Biochemist: How does our starting nanobody sit on its target, a Fis family transcriptional regulator from Gammaproteobacteria?

The target sequence is MRKTDKKRNNAIRKALTQACESALDSVEGFQWLTHKVNYQNFPDSLVVICVFSTDQHLEDSQALSQLHTLVVGVLKDIDIRLPQPDKQIQWDSEQACEREQGGNWSRRLAGH

The starting nanobody is QVQLVESGGGLVQPGGSLRLSCAASGFTSREFSRHILGWFRQAPGQGLEAVAAIIGTGGSTYYADSVKGRFTISRDNSKNTLYLQMNSLRAEDTAVYYCAAARGRHFDLDDDWKYWGQGTLVTVSS

Here is the predicted structure of the unmutated complex.
Amino acid sequence: MRKTDKKRNNAIRKALTQACESALDSVEGFQWLTHKVNYQNFPDSLVVICVFSTDQHLEDSQALSQLHTLVVGVLKDIDIRLPQPDKQIQWDSEQACEREQGGNWSRRLAGH
Amino acid sequence: QVQLVESGGGLVQPGGSLRLSCAASGFTSREFSRHILGWFRQAPGQGLEAVAAIIGTGGSTYYADSVKGRFTISRDNSKNTLYLQMNSLRAEDTAVYYCAAARGRHFDLDDDWKYWGQGTLVTVSS
């Protein structure tokens, strides 16, 4: 990883952690998030996967919109603008992972 | 302030079992529950390898392919303690094992985890 990619990765990590801590306090059903990125195709390759407790939480358009706004906002604060935020911010649930992969997030995240 | 202390390492024969513990101090109960906890290992002359992480409040876990089906990560939030049950041990599991905690619930295995223990040595040898 190049030095400039390491610095950017650290900034993204800190920004997304800030969004996560806010969401744990304010977004109903939110549990955790992760991200994937390939710096040879940045920022188009940046994907943020946000995990909620249940499938029903994924139907709560207010909660999803709130989290979408938080994620876009923290990235914008570090000068990162997602070209397709509706595709690059993705939703999933603990319930779906349990049902489809027996709770194995290593396997499920590989399909994102 | 925050300290993570591993215990339970030692010498074990191939095919054997070992249970590691990691005691966390300096966290409030709420703070502990808001951290992702993980086990990492480093064999001599190798880099750190992520072994397992416990992500959510329930059964959300991550395991490296090399340990799936053999190792089980768990946490007891009432005791601020993280565990790793290691079964069917192999020589390649020989390493210093570290517990770590990441602030917030942002899961990133490549991340600089905020808090680290001092490590406990596991040796798997005939």

Structural biologist: Numbering each chain sequentially, the binder's CDR3 lies along a target strand, where Arg105 and Phe107 make backbone hydrogen bonds with target Leu33. Between them, His106 reaches toward a neighbouring helix. In CDR2, Ile55 rests on target Trp32, while Ser60 and Tyr62 meet a helical patch. CDR1's Arg30 and Arg34 form salt bridges with target Asp25. All structures and binding effects here are computed rather than measured, and may be mistaken.

Biochemist: The first candidate has glutamate in place of Ser60, which hydrogen-bonds to target Glu94 and Trp105, and asparagine in place of Asp108, which grazes target Arg13 and His35. Is it a downgrade?

Structural biologist: Yes, a predicted downgrade, with no reliable pose. Repulsion from target Glu94 is plausible, but the two substitutions cannot be separated.

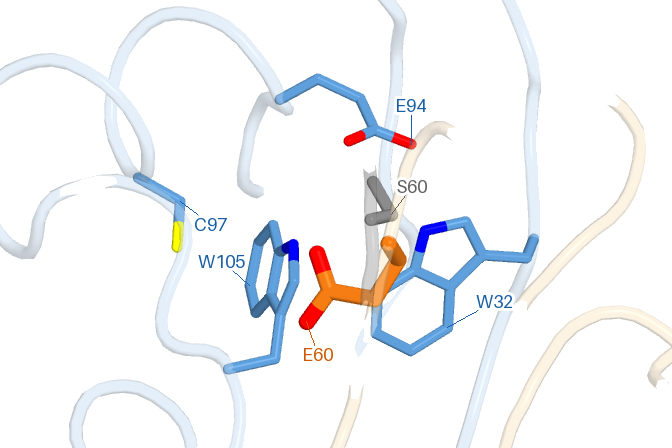
Glutamate in place of Ser60, overlaid on the parent pose near target Glu94 and Trp105, with the old side chain gray, the new orange and target residues blue. Throughout, dashed lines are the polar contacts of just the one model drawn; a bond that most other predictions lack is treated as absent in the text.

Biochemist: Binder His106 nestles against target Arg13, Leu16 and Leu33, hydrogen-bonding to Thr17, His35 and the Arg13 backbone. Is complex formation favoured or disfavoured by leucine in its place?

Structural biologist: Disfavoured, in the prediction. The pose is uncertain, but leucine's side chain cannot make those hydrogen bonds, which probably matters in this partly polar site.

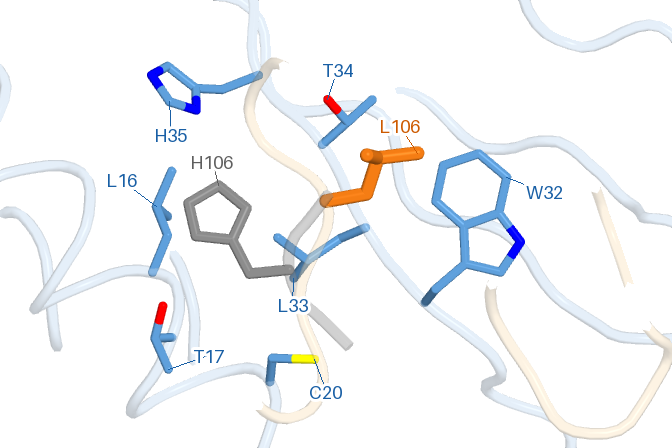
Leucine in place of His106, overlaid on the parent pose near target Leu16, Thr17 and His35.

Biochemist: Binder Arg103 forms a salt bridge with target Glu21. Would a candidate with tyrosine in its place bind better or worse?

Structural biologist: Neither; predicted binding is about the same. Tyrosine lies against Glu21 and hydrogen-bonds to it, perhaps compensating for the salt bridge. Binder Arg105 and His106 gain packing but lose some hydrogen bonds. The starting design remains the parent sequence.

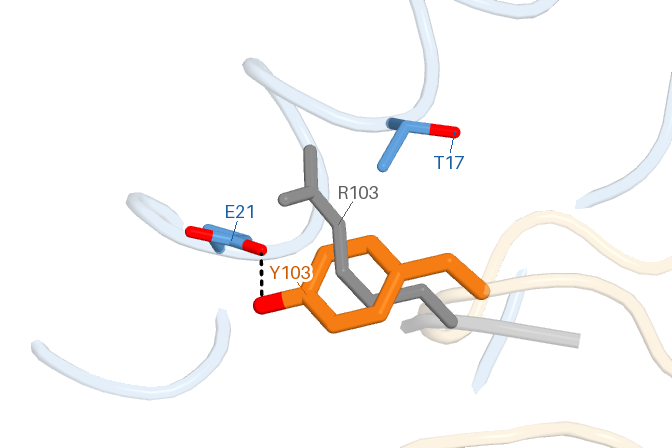
Tyrosine in place of Arg103, beside target Thr17 and Glu21.

Biochemist: Take glutamine in place of Tyr62, which rests on target Ser106, with arginine in place of Gly104, which skims target Glu21. Does that reduce binding?

Structural biologist: Yes, it reduces modelled binding, and no dependable pose emerges. Either losing the ring or crowding the glycine's position could be responsible.

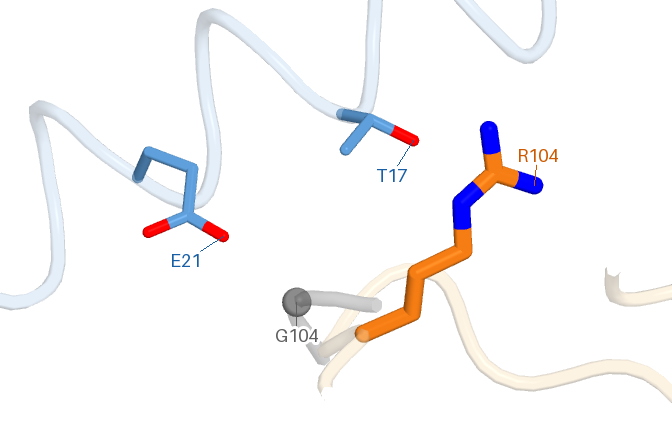
Arginine in place of Gly104, with target Thr17 and Glu21.

Biochemist: Should aspartate alone in place of Tyr62, at that contact with target Ser106, count as a downgrade?

Structural biologist: Yes, a computed downgrade. Its placement is unresolved, but a short, charged side chain probably cannot replace the ring's broad packing surface.

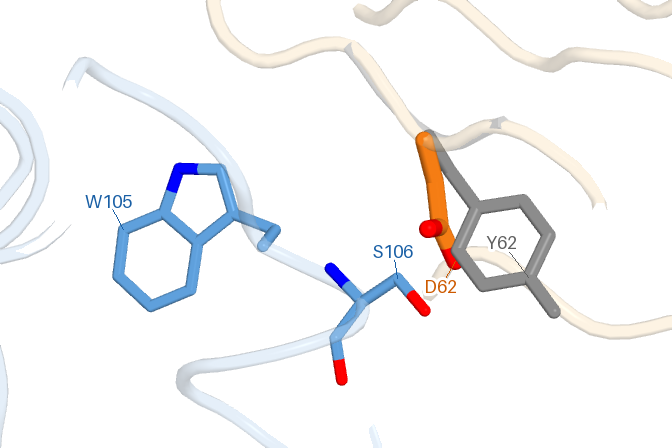
Aspartate in place of Tyr62, overlaid on the parent pose near target Trp105 and Ser106.

Biochemist: Does aspartate in place of Ser60, the partner of target Glu94 and Trp105, favour or disfavour the complex?

Structural biologist: It is predicted to disfavour it strongly. Without a trustworthy pose, I can only infer that a carboxylate suits the neighbourhood of Glu94 poorly, whereas serine's small hydroxyl can donate a hydrogen bond.

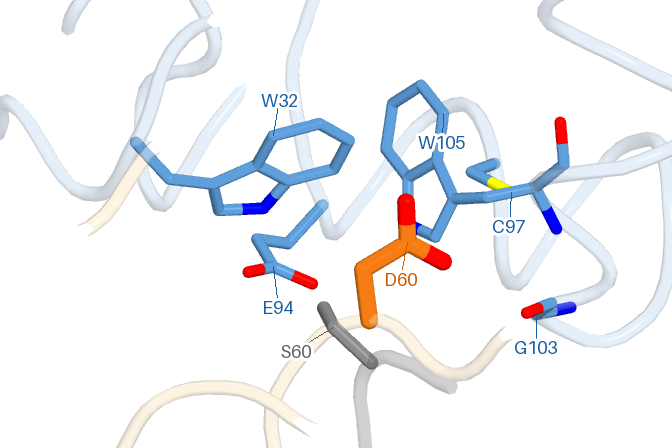
Aspartate in place of Ser60, overlaid on the parent pose near target Trp32, Glu94 and Trp105.

Biochemist: Binder Phe107 contacts target Trp32 and Leu109, and its backbone bonds to target Leu33 and Thr34. Would binding be better or worse with leucine in its place?

Structural biologist: Better, by prediction, so this becomes the parent sequence. Leucine keeps Trp32 and the backbone bonds but gives up Leu109. Binder Asp108 now leans on target Arg13, while binder Arg103 and Asp111 lose their salt bridges. A smaller hydrophobic residue may let the loop settle differently, though the contacts alone don't explain the gain.

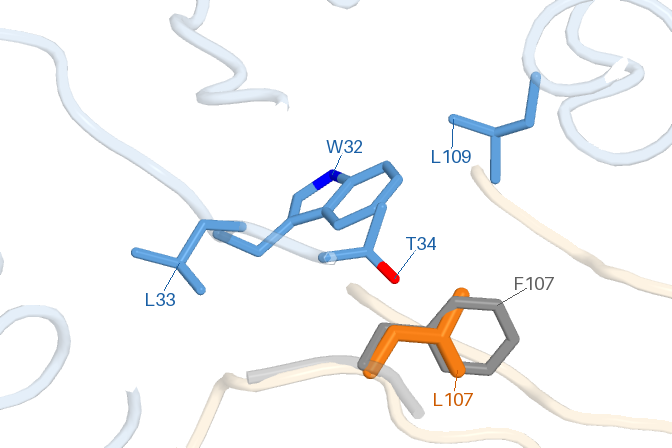
Leucine in place of Phe107, with target Trp32, Leu33, Thr34 and Leu109.

Biochemist: Binder Arg105 lies across target Leu24 and Trp32 and bonds to the Gln31 backbone, while binder His106 bonds to target Thr17 and His35. Is glycine in place of Arg105, with tyrosine in place of His106, a downgrade?

Structural biologist: Yes, it is expected to be. Glycine retains only the backbone bond to target Leu33. Tyrosine keeps much of the packing and the His35 bond, but loses the bonds to target Thr17 and the Arg13 backbone. Losses at either position could contribute.

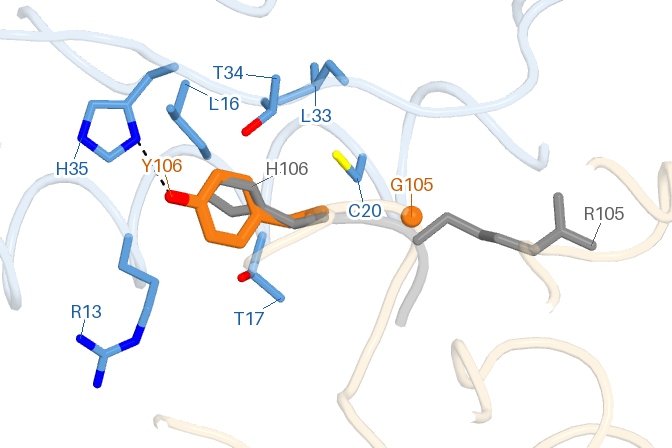
Glycine and tyrosine in place of Arg105 and His106, with target Arg13, Thr17, Leu33 and His35.

Biochemist: Is complex formation favoured by isoleucine alone in place of Arg105, over target Leu24 and Trp32?

Structural biologist: It is heavily disfavoured in the modelling, with no settled pose. Arginine offers a long nonpolar stem and a hydrogen-bonding tip. Short, branched isoleucine lacks that tip and probably the reach.

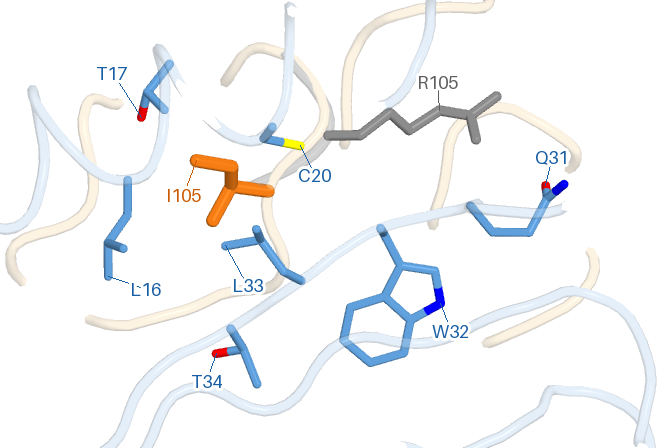
Isoleucine in place of Arg105, overlaid on the parent pose near target Cys20, Gln31 and Trp32.

Biochemist: With glutamate in place of Tyr62, which sits against target Ser106, would the nanobody bind better or worse?

Structural biologist: Far worse than the parent sequence, as computed. The geometry is uncertain, but as with aspartate, an acid seems a poor replacement for aromatic packing.

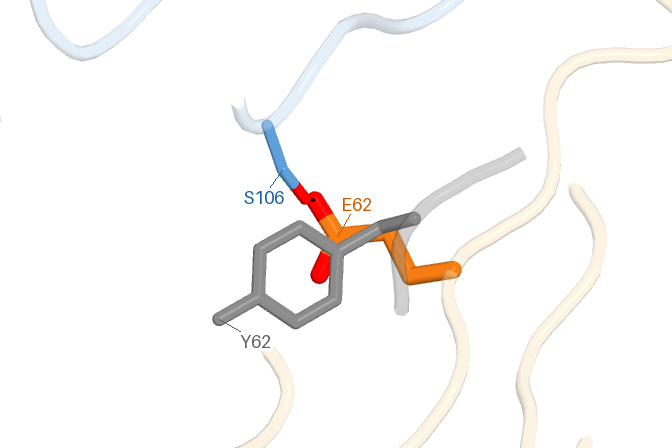
Glutamate in place of Tyr62, with target Ser106.

Biochemist: Does lysine in place of Ser60, the hydrogen-bond partner of target Glu94 and Trp105, reduce binding?

Structural biologist: Yes, predicted binding falls sharply, leaving no clear pose. Both charges fare badly here, which suggests that the site needs something small and neutral despite the nearby acid.

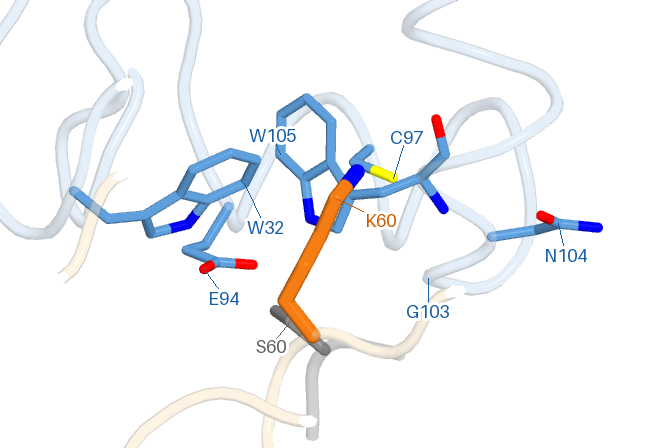
Lysine in place of Ser60, overlaid on the parent pose near target Trp32, Glu94 and Trp105.

Biochemist: In the current parent sequence, Asp110 hydrogen-bonds to target Asn9 and forms a salt bridge with target Arg13. Is glutamine in its place a downgrade?

Structural biologist: Yes, a modelled downgrade. Glutamine keeps the Asn9 bond but loses the salt bridge, so the negative charge appears useful.

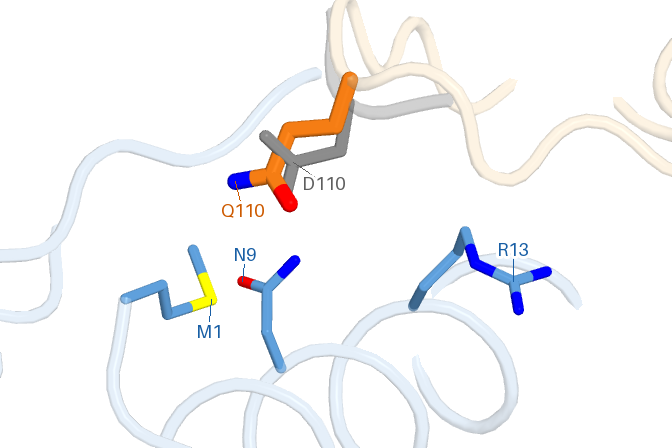
Glutamine in place of Asp110, with target Asn9 and Arg13.

Biochemist: Consider phenylalanine in place of Arg105 and methionine in place of Leu107, where both existing residues touch target Trp32 and pair with Leu33. Is the complex favoured or disfavoured?

Structural biologist: Strongly disfavoured, the prediction says, and it offers no reliable arrangement. That fits the earlier losses on replacing Arg105, but methionine's share is unknown.

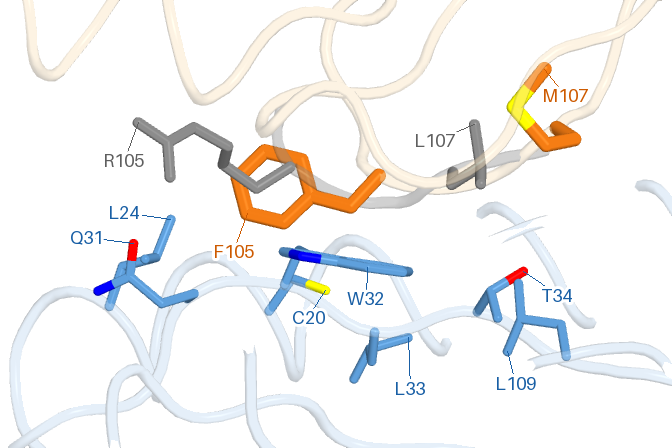
Phenylalanine and methionine in place of Arg105 and Leu107, with target Leu24, Trp32 and Leu109.

Biochemist: Would a candidate with asparagine in place of Leu107, which rests on target Trp32, bind better or worse than the parent sequence?

Structural biologist: Much worse, by computation, with the pose undetermined. Asparagine is near leucine in size but polar, so the tryptophan probably needs a hydrophobic neighbour.

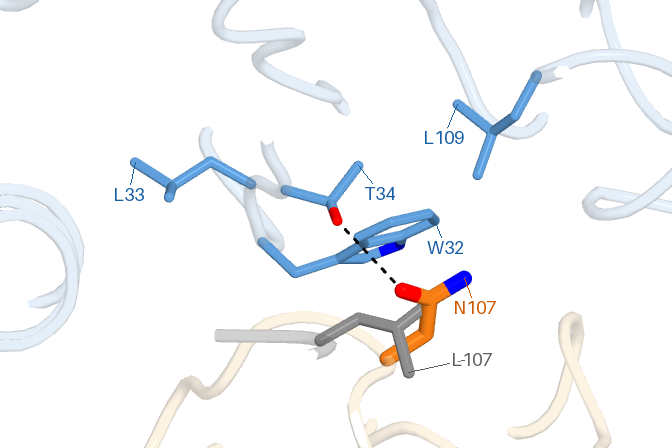
Asparagine in place of Leu107, with target Trp32, Leu33 and Thr34.

Biochemist: Binder Thr61 only brushes target Gly103, Trp105 and Ser106, while binder Asp112 lies against target Arg13 in a salt bridge. Does leucine in place of Thr61, with glutamine in place of Asp112, reduce binding?

Structural biologist: Yes, expected binding drops greatly, and no convincing pose remains. Losing a charge partner for Arg13 is a plausible cause, though the leucine may also contribute.

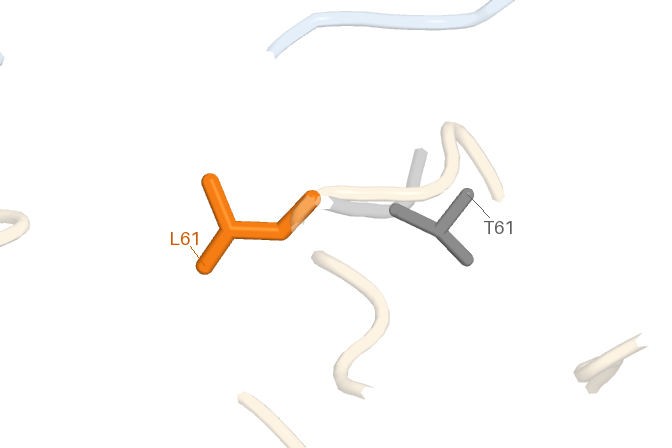
Leucine in place of Thr61, with no target residue close enough to draw.

Biochemist: Now take asparagine in place of that lightly touching Thr61, and phenylalanine in place of Arg103, which currently rests on target Thr17. Is this a downgrade?

Structural biologist: No, a predicted upgrade, and both enter the parent sequence. Asn61 brushes the same residues as threonine, while Phe103 covers target Arg13 as well as Thr17. Trading a positive charge for a ring beside Arg13 may help, but neither substitution is tested alone.

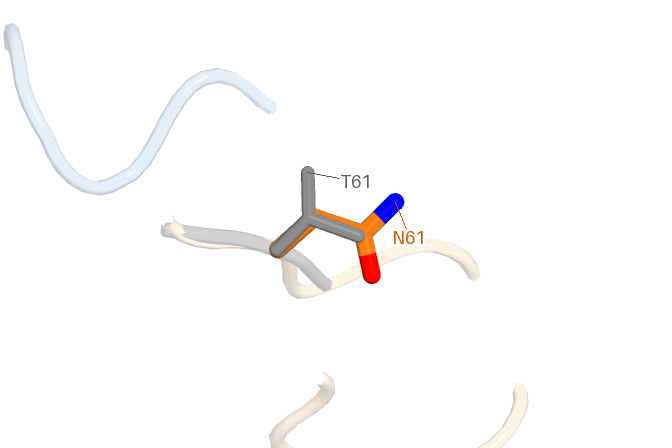
Asparagine in place of Thr61, with no target residue near enough to show.

Biochemist: Binder Asp111 now has no steady target contact. Is complex formation favoured or disfavoured by glycine in its place?

Structural biologist: Favoured, in the modelling, and the glycine is carried forward. It makes no lasting contact either, so contacts don't explain this. It might ease a turn in the loop.

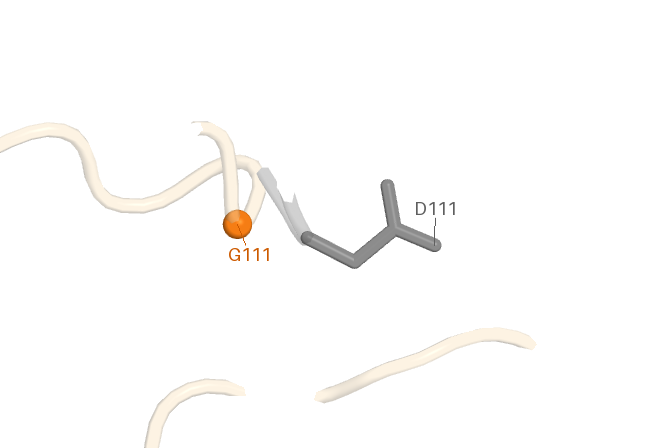
Glycine in place of Asp111, with no target residue within drawing range.

Biochemist: Would binding be better or worse with serine in place of Asn61, which just grazes target Gly103 and Trp105?

Structural biologist: It is predicted to be worse, so asparagine stays. Serine grazes the same residues, but binder Phe103 shifts from target Arg13 and Thr17 to Glu21. Binder Asp112 loses packing against Arg13, although His106 gains a bond to that arginine's backbone. The effect may therefore be indirect.

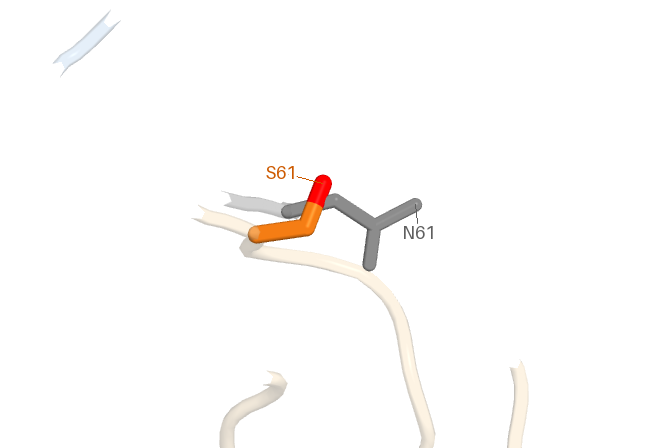
Serine in place of Asn61, with no target residue close enough to appear.

Biochemist: Does binding decline with arginine in place of Gly104, which skims target Glu21, plus asparagine in place of Leu107, which contacts target Trp32?

Structural biologist: Yes, computed binding declines steeply, without a credible pose. Asn107 alone is already very costly in an earlier parent sequence, so the arginine's role is unclear.

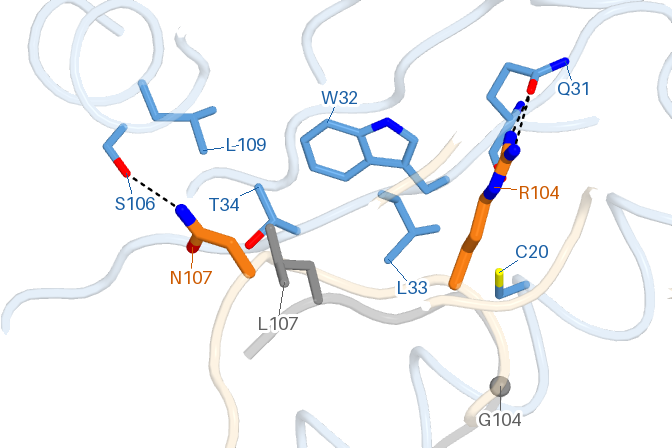
Arginine and asparagine in place of Gly104 and Leu107, with target Trp32, Leu33 and Leu109.

Biochemist: Which candidate is best overall?

Structural biologist: The one carrying Asn61, Phe103, Leu107 and Gly111, which has a confidently modelled interface and is predicted to bind far better than the start.

Its sequence is QVQLVESGGGLVQPGGSLRLSCAASGFTSREFSRHILGWFRQAPGQGLEAVAAIIGTGGSNYYADSVKGRFTISRDNSKNTLYLQMNSLRAEDTAVYYCAAAFGRHLDLDGDWKYWGQGTLVTVSS

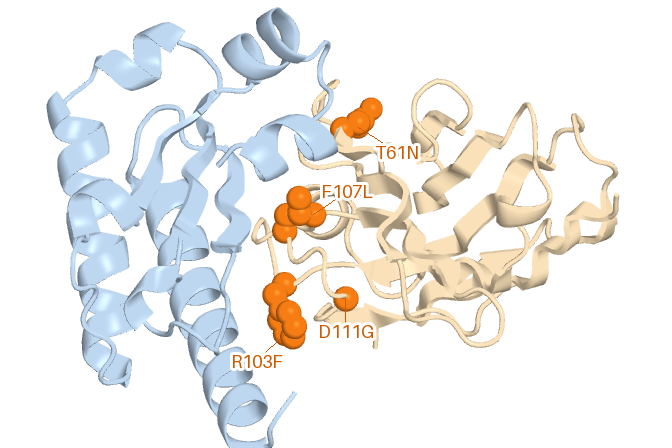
The whole final complex, with the target pale blue, the binder pale orange and side chains that differ from the start as orange spheres.

Biochemist: So what does this target want from a binder?

Structural biologist: The predictions favour a CDR3 whose backbone pairs with the target strand at Leu33. They prefer long Arg105 across target Leu24 and Trp32, His106 bonding to target Thr17 and His35, and hydrophobic leucine at 107 over phenylalanine or asparagine. Around target Arg13, they favour an acid at binder position 110 and probably 112, and accommodate a ring at 103. In CDR2, they favour small, neutral Ser60 beside target Glu94, and aromatic Tyr62 against target Trp105 and Ser106. Binder Asn61 and Gly111 are preferred despite little or no direct contact. The predictions argue against charge at 60, acids at 62, a polar residue at 107, and giving up the hydrogen-bonding side chains at 105 and 106.